Side-chain replacements in a nanobody against an Aha1-like domain

The nanobody covers a surface where an acidic helix lies beside strands and loops bearing aromatic and polar side chains. This surface belongs to the target, an Activator of Hsp90 ATPase homologue 1/2-like C-terminal domain-containing protein from Bacteroidota. All structures and binding outcomes described here are computed predictions, and none comes from an experiment.

Target sequence: MIVTGDHLFTNTMKDFTKYYIIPAQPAEIYIALTNPATIQLWTGQKADMSTVPGSEFSLWNDSIAGRNIEFEDGKKIVQEWYFGDQEEESIVTIKLHPHKSGTSVELRHTNIPDSEFEDIVEGWDEVYFGSLLEFYDEE

Starting nanobody sequence: QWQLVESGGGLVQAGGSLRLSCTASGFSIILSDVGWYRQTAGNEREWVAFIKIMGMAQYADSVKGRFTISRDNAKNTVYLQMNSLKPEDTAVYYCAAEDVKTGRESWGQGTPVTVSS

Modelled complex:
């Protein structure tokens, strides 16, 4: 609804949090998310990635791009994901927790534009972690 | 079989709007990078917009700020919302999809758009 006068039409932003159980150890998953050769194995696509804070990255042949913010070896990855001319930073935090079945991967993605939210959530499930699960379920 | 079908083209006055649709059958659009292209007679096909898996949309400079690409995964459809149309936007518009796992490319047959002055 557009309201005239003192009120502005606002875009809404949403946050997404989900856990994924991956049958691999935290150190293996950390390498799979940070080593470009390993990323290319489970995505099947070109990737540019390093563990240097401030470095830019790209995934899936430049479909996903952003910059790296913080790394804790085997435990945590923090990135900004680029979404056009968005004013607020969209932050992805991935934490790796040991689990009896491998790793419980904790995903938090903040400041997702409402118009993109369903597409991003389905992408996390079907494309990103769906591909990673397939990679480790090869038995 | 894998198919893309464009729709929504037509005749519109300059300054007007149209929404093009590109519906996929036989494969899932969520696993594809999808682009819109356009072609005038005697010229090479030029890209207009892309929407990539989990990525931001990208636009040619000539349409940025006027055109918006979007995806409706439940309908297996990608849209191109074209606003503030100009006579130079007159072309046949094509959608194309590339499956990100296999690299398989599919093209639609095109939908003509005419913008009158």

Numbering is sequential along each chain and follows no antibody scheme. Each trial modifies the best design so far, initially the starting nanobody, and is compared with it.

Trial 1 changes Ile53 to Val and Met54 to Leu in CDR2. Ile53 rests on target Trp60 and Ser63, while Met54 occupies a pocket formed by target Ile64, Trp81, Gly123 and Trp124. The pair is predicted to destabilize the complex greatly and is dropped. No reliable binding pose emerges, possibly because shortening two adjacent hydrophobic side chains loosens their fit.

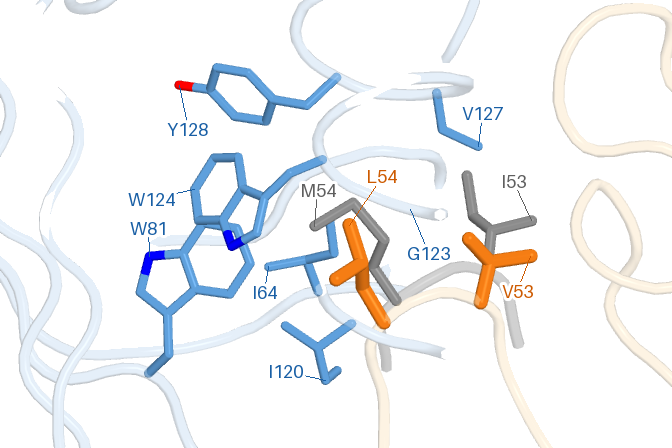
Met54 to Leu and Ile53 to Val, with old side chains gray, new ones orange, and target residues including Ile64, Trp81 and Trp124 blue. Dashes in these pictures mark polar contacts in a single prediction; some don't hold up in repeat predictions, and the text doesn't count them.

Trial 2 combines Ile30 to Leu in CDR1 with Val100 to Tyr in CDR3. Ile30 lies against target Glu122 and Glu126; Val100 touches target Trp60 and makes a backbone hydrogen bond to target Gln45. The replacements are predicted to destabilize the complex and are discarded. The variant's placement is uncertain, but tyrosine may be too bulky beside the tryptophan.

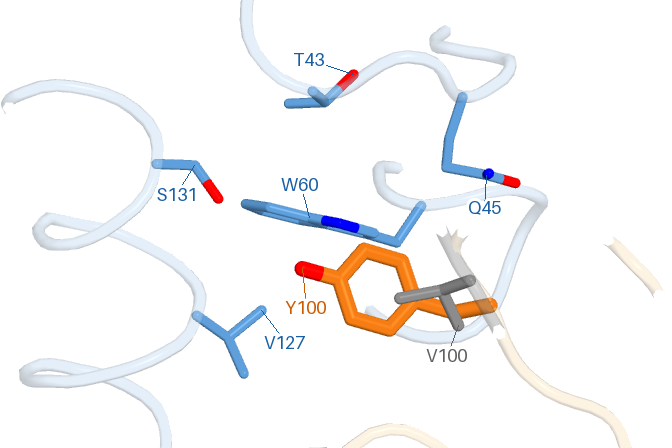
Val100 to Tyr beside target Thr43, Gln45 and Trp60.

Trial 3 changes the pocket residue Met54 to Leu, along with Ala57 to Lys at a CDR2 position lacking steady target contact. Destabilization is predicted, and neither is kept. With no dependable pose, contacts cannot explain the loss.

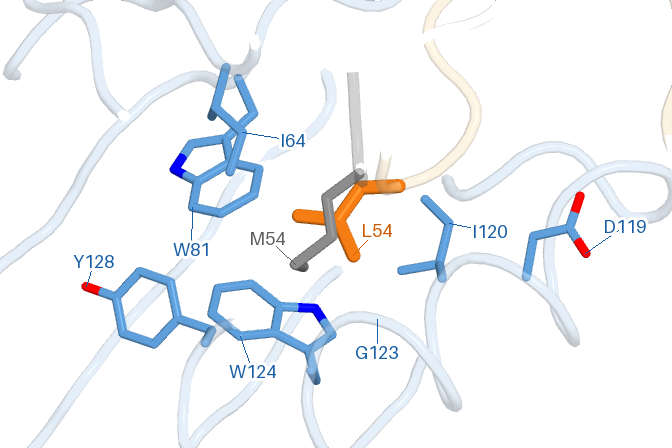
Met54 to Leu among target Ile64, Trp81, Gly123 and Trp124.

Trial 4 makes three replacements: Asp33 to Asn, Val100 to Tyr and Lys101 to Arg. Asp33 in CDR1 hydrogen-bonds to target Ser63, Val100 meets target Gln45 and Trp60, and Lys101 forms a salt bridge with target Glu134. The set is predicted to destabilize the complex and is rejected. The binding geometry is unresolved; crowding at position 100 or a weaker hydrogen bond from neutral Asn33 could contribute.

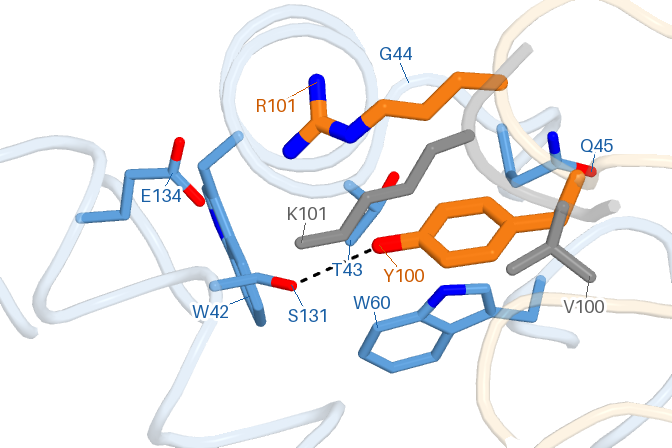
Val100 to Tyr and Lys101 to Arg near target Gln45, Trp60 and Glu134.

Trial 5 changes Leu31 to Tyr, Met56 to Arg and Lys101 to His, one in each CDR. Leu31 grazes target Glu126 and Val127, Met56 leans on target Phe83, and Lys101 pairs with target Glu134. Predicted stability is about unchanged, so the starting design stays. Tyr31 settles against target Glu126 and Val127, while Arg56 skims target Asp62 through Ala65 and Tyr82. His101 contacts target Trp60 and hydrogen-bonds to target Thr43 and Gln45. These gains may merely offset the contacts given up.

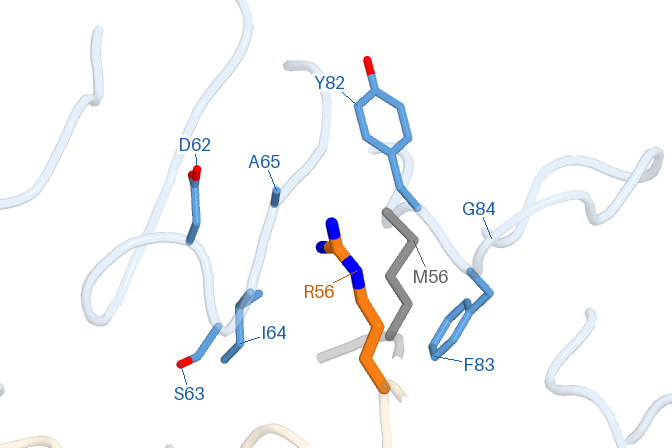
Met56 to Arg near target Asp62, Ala65, Tyr82 and Phe83.

Trial 6 pairs Ile53 to Val with Gly103 to Asn. Ile53 touches target Trp60 and Ser63, whereas Gly103 in CDR3 has no steady partner. The pair is predicted to destabilize the complex and is set aside. No pose is well defined, though valine's shorter reach toward the tryptophan may matter in this design.

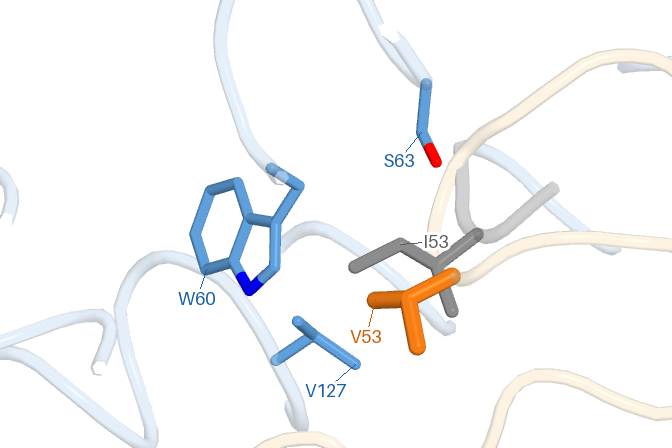
Ile53 to Val beside target Trp60, Ser63 and Val127.

Trial 7 changes Leu31 to Tyr, at the light contact with target Glu126 and Val127, and Met56 to Arg, at the contact with target Phe83. Together they are predicted to stabilize the complex, and this becomes the best design so far. Tyr31 lies against target Val127, and Arg56 brushes several target residues, including Asp62 and Glu116. A broader ring and a positive charge near acidic groups could each help. Trial 5 differs only by His101, so histidine there appears to cancel the gain.

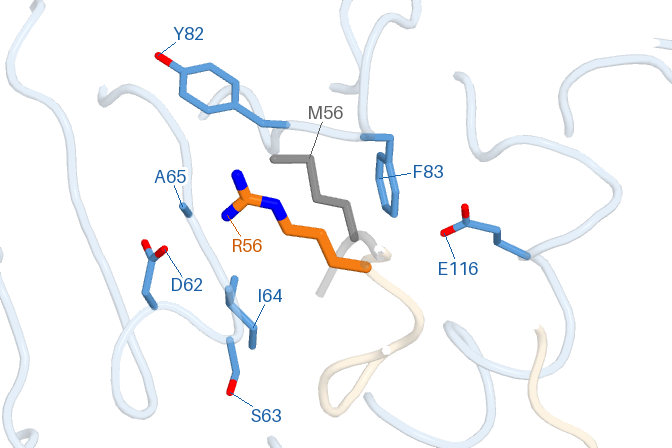
Met56 to Arg near target Asp62, Phe83 and Glu116.

Trial 8 introduces Tyr31 to Arg, Ile53 to Val and Met54 to Leu. Tyr31 covers target Val127, Ile53 meets target Trp60 and Ser63, and Met54 fills the pocket, here also reaching target Ile120. A large destabilization is predicted, and all three are dropped. The nanobody cannot be placed reliably, perhaps because three hydrophobic contacts are disturbed at once.

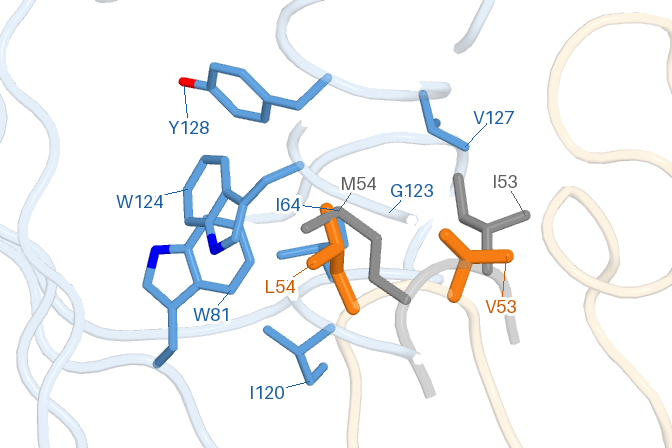
Met54 to Leu and Ile53 to Val with target Ile64, Trp81, Ile120 and Val127.

Trial 9 changes Lys52 to Asn and Gly55 to Asn in CDR2. Lys52 runs along target Asp62 and Ser63, and the Gly55 backbone hydrogen-bonds to target Asp119. These replacements are predicted to destabilize the complex severely and are not kept. The pose is uncertain; losing a positive charge near aspartate, or the backbone freedom of glycine, could account for the result.

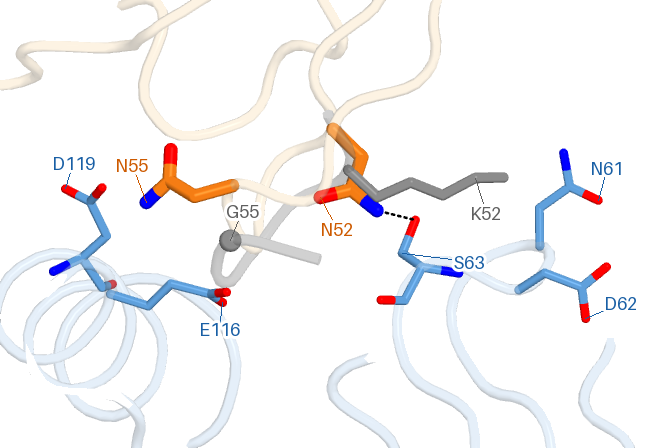
Lys52 to Asn and Gly55 to Asn near target Asp62, Ser63 and Asp119.

Trial 10 combines Ile30 to Asn, Lys52 to Ser and Lys101 to Phe. Ile30 contacts target Glu122 and Glu126, Lys52 contacts target Asp62 and Ser63, and Lys101 now only grazes target Ser131 and Glu134. The combination is predicted to destabilize the complex strongly and is rejected. No clear pose results. Removing two lysines plausibly weakens attraction to this acidic surface, and Asn30 offers less nonpolar packing.

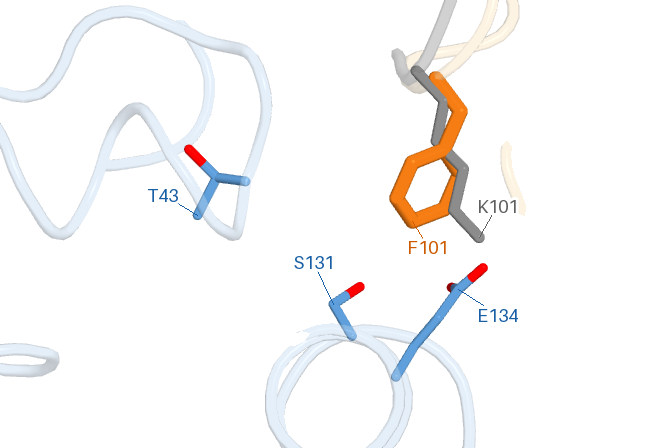
Lys101 to Phe, with the variant laid onto the earlier design's pose, near target Thr43, Ser131 and Glu134.

Trial 11 applies Ile53 to Val and Met54 to Leu to the design carrying Tyr31 and Arg56. The old side chains meet target Trp60 and Ser63 and the pocket, respectively. The pair is predicted to destabilize the complex greatly and is discarded. Again there is no trustworthy pose, suggesting that Tyr31 and Arg56 cannot compensate for this double change.

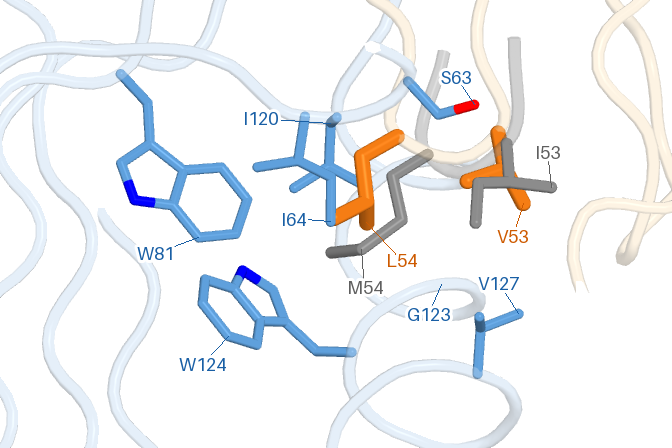
Met54 to Leu and Ile53 to Val with target Ser63, Ile64, Trp81 and Trp124.

Trial 12 changes Tyr31 to Asn, over target Val127, and Lys52 to Asn, beside target Asp62 and Ser63. The prediction is a large destabilization, so neither is retained. The binding arrangement is unresolved, but small neutral amides probably substitute poorly for the ring, the positive charge or both.

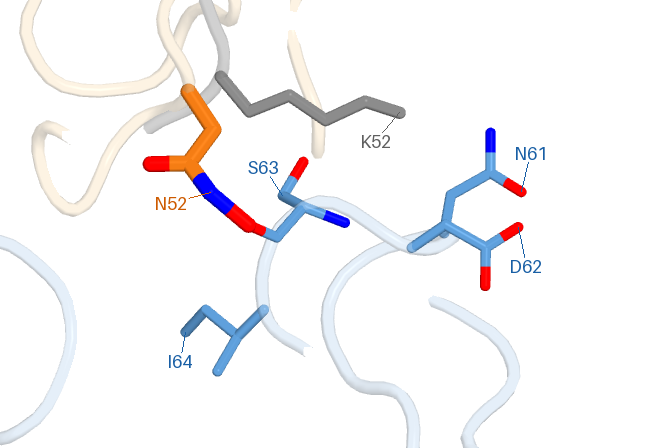
Lys52 to Asn beside target Asn61, Asp62, Ser63 and Ile64.

Trial 13 couples Lys52 to Asn with Met54 to Phe, altering the contact with target Asp62 and Ser63 and the occupant of the pocket. It is predicted to destabilize the complex sharply and is abandoned. No dependable pose is found. A rigid ring may fit the pocket badly, although every variant lacking Lys52 fares poorly and that loss could suffice.

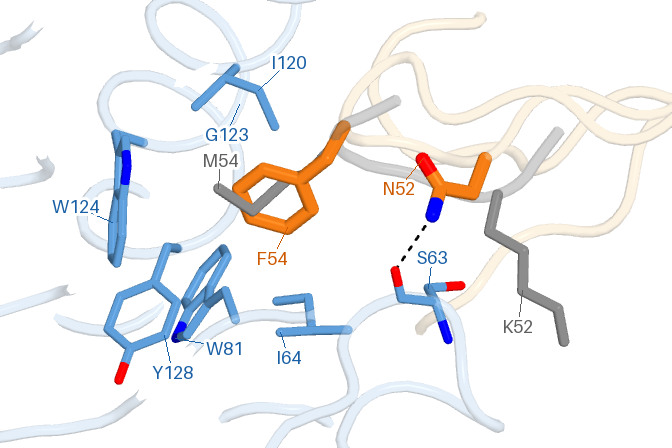
Met54 to Phe and Lys52 to Asn with target Ser63, Ile64, Trp81 and Trp124.

Trial 14 changes Ala57 to Lys and Gly103 to Asn, where neither old residue holds a steady target contact. The pair is predicted to stabilize the complex greatly and is carried forward. Lys57 forms a salt bridge with target Glu116 and a backbone-to-backbone hydrogen bond with target Phe83. Asn103 hydrogen-bonds to target Gln45, and binder Arg56 gains a hydrogen bond to the backbone of target Asp62. The wider polar network likely secures both loops, though the two contributions cannot be separated.

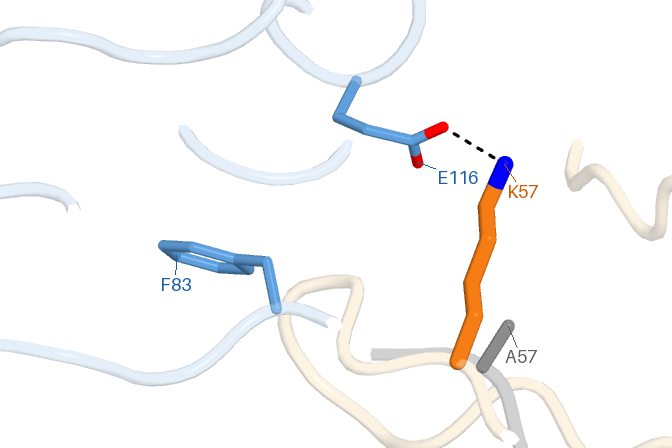
Ala57 to Lys beside target Phe83 and Glu116.

Trial 15 introduces Ile30 to Val, Met54 to Leu and Lys101 to His. Ile30 rests on target Glu122 and Glu126, Met54 sits in the pocket, and Lys101 lightly contacts target Gln45 and Glu134. The set is predicted to stabilize the complex, and all three enter the best design so far. Val30 keeps only target Glu122, while Leu54 retains the pocket contacts and adds target Tyr128. His101 lies against target Trp60 and hydrogen-bonds to it, to target Ser131 and, through its backbone, to target Gln45. Elsewhere, binder Lys57 gains a salt bridge with target Asp85, while framework Arg71 and Asn73 lose polar links to target Asp119. Since Leu54 and His101 also occur in unsuccessful variants, their value probably depends on the surrounding interface.

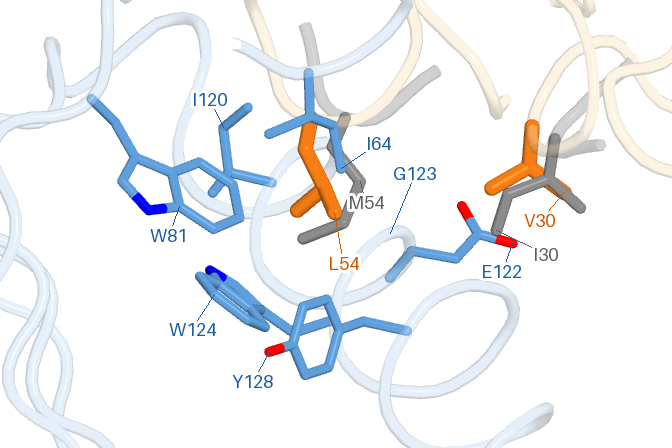
Met54 to Leu and Ile30 to Val with target Trp81, Glu122, Trp124 and Tyr128.

Trial 16 changes Val30 to Gln, against target Glu122, and Val100 to Phe, next to target Gln45 and Trp60. Severe destabilization is predicted, and both valines stay. The variant has no reliable pose. As with tyrosine earlier, a ring at position 100 may crowd the target's tryptophan, though it is never tested alone.

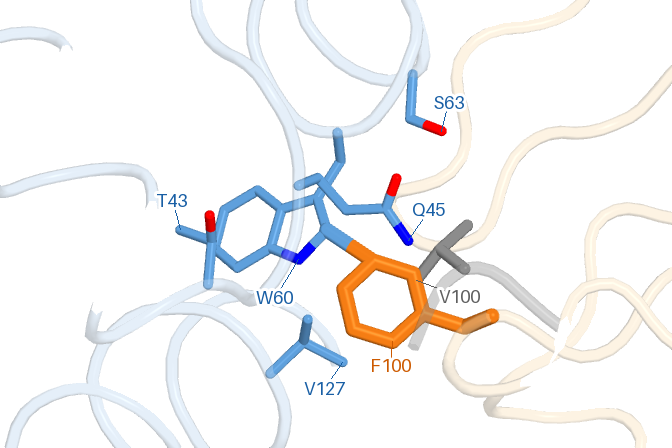
Val100 to Phe near target Thr43, Gln45 and Trp60.

Trial 17 pairs Ile53 to Val with Arg104 to Glu. Ile53 now touches target Trp60, Ser63 and Ile64, while Arg104 in CDR3 has no steady partner. The complex is predicted to be about as stable as before, and neither is adopted. Val53 keeps only target Ile64, Glu104 makes no lasting contact, and binder Leu54 gains target Ile120. The more extensive interface may now tolerate a shorter side chain at position 53.

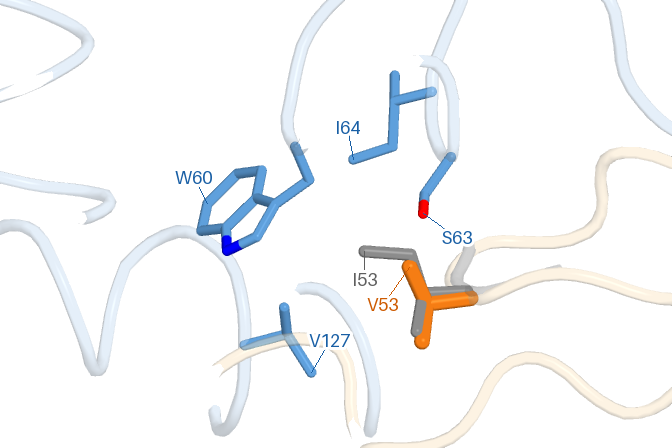
Ile53 to Val beside target Trp60, Ser63 and Ile64.

Trial 18 changes Ser28 to Arg in CDR1 and Glu98 to Thr in CDR3, both at positions without steady target contact. Predicted stability is essentially level, so the pair is not kept. Arg28 forms a salt bridge with target Glu126, Thr98 finds no steady partner, and framework Arg71 and Asn73 regain their links to target Asp119. However, binder Lys52 loses its hydrogen bond to target Asp62, and binder Arg56 leaves target Ala65. Gains along the helix may be balanced by these losses in CDR2.

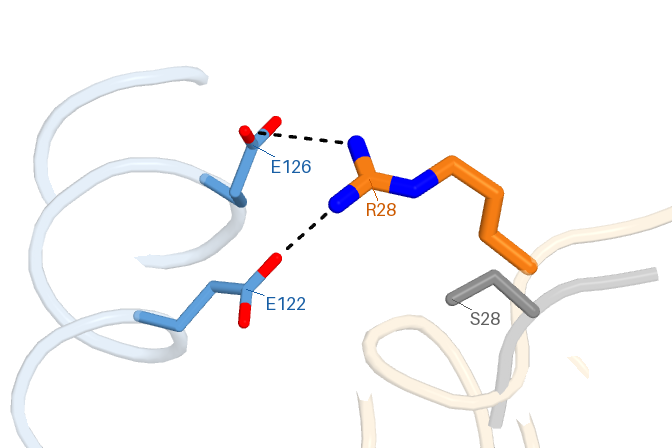
Ser28 to Arg near target Glu122 and Glu126.

The best design overall comes from trial 15 and carries Val30, Tyr31, Leu54, Arg56, Lys57, His101 and Asn103. Together these replacements are predicted to stabilize the complex greatly relative to the start, with a confidently modelled interface.

Final nanobody sequence: QWQLVESGGGLVQAGGSLRLSCTASGFSIVYSDVGWYRQTAGNEREWVAFIKILGRKQYADSVKGRFTISRDNAKNTVYLQMNSLKPEDTAVYYCAAEDVHTNRESWGQGTPVTVSS

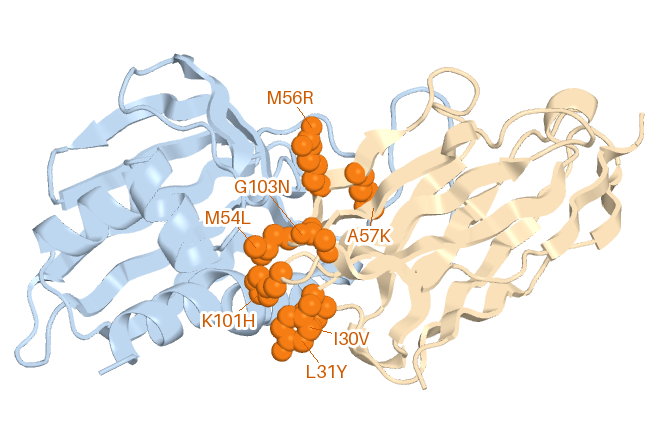
The whole final complex, with the target pale blue, the binder pale orange and side chains that differ from the start as orange spheres.

The predictions favor a binder with a hydrophobic CDR2 center flanked by positive charges. At the center, Ile53 covers target Trp60 and Ile64, and position 54 fills the pocket around target Trp81 and Trp124 with methionine or, in the later designs, leucine. Around them, Lys52 and Arg56 engage target Asp62, Lys57 bridges to target Asp85 and Glu116, and Gly55 hydrogen-bonds to the backbone of target Gly84. CDR1 suits an aliphatic residue at position 30 against target Glu122, Tyr31 over target Glu126 and Val127, and Asp33 bonded to target Ser63. CDR3 suits a compact Val100 beside target Trp60, with hydrogen-bonding His101 favored only in the later combination.

Although they rest on grouped replacements, the predictions argue against removing Lys52, putting an aromatic ring at position 100, placing polar amides at position 30, or shortening positions 53 and 54 together without a supporting polar network.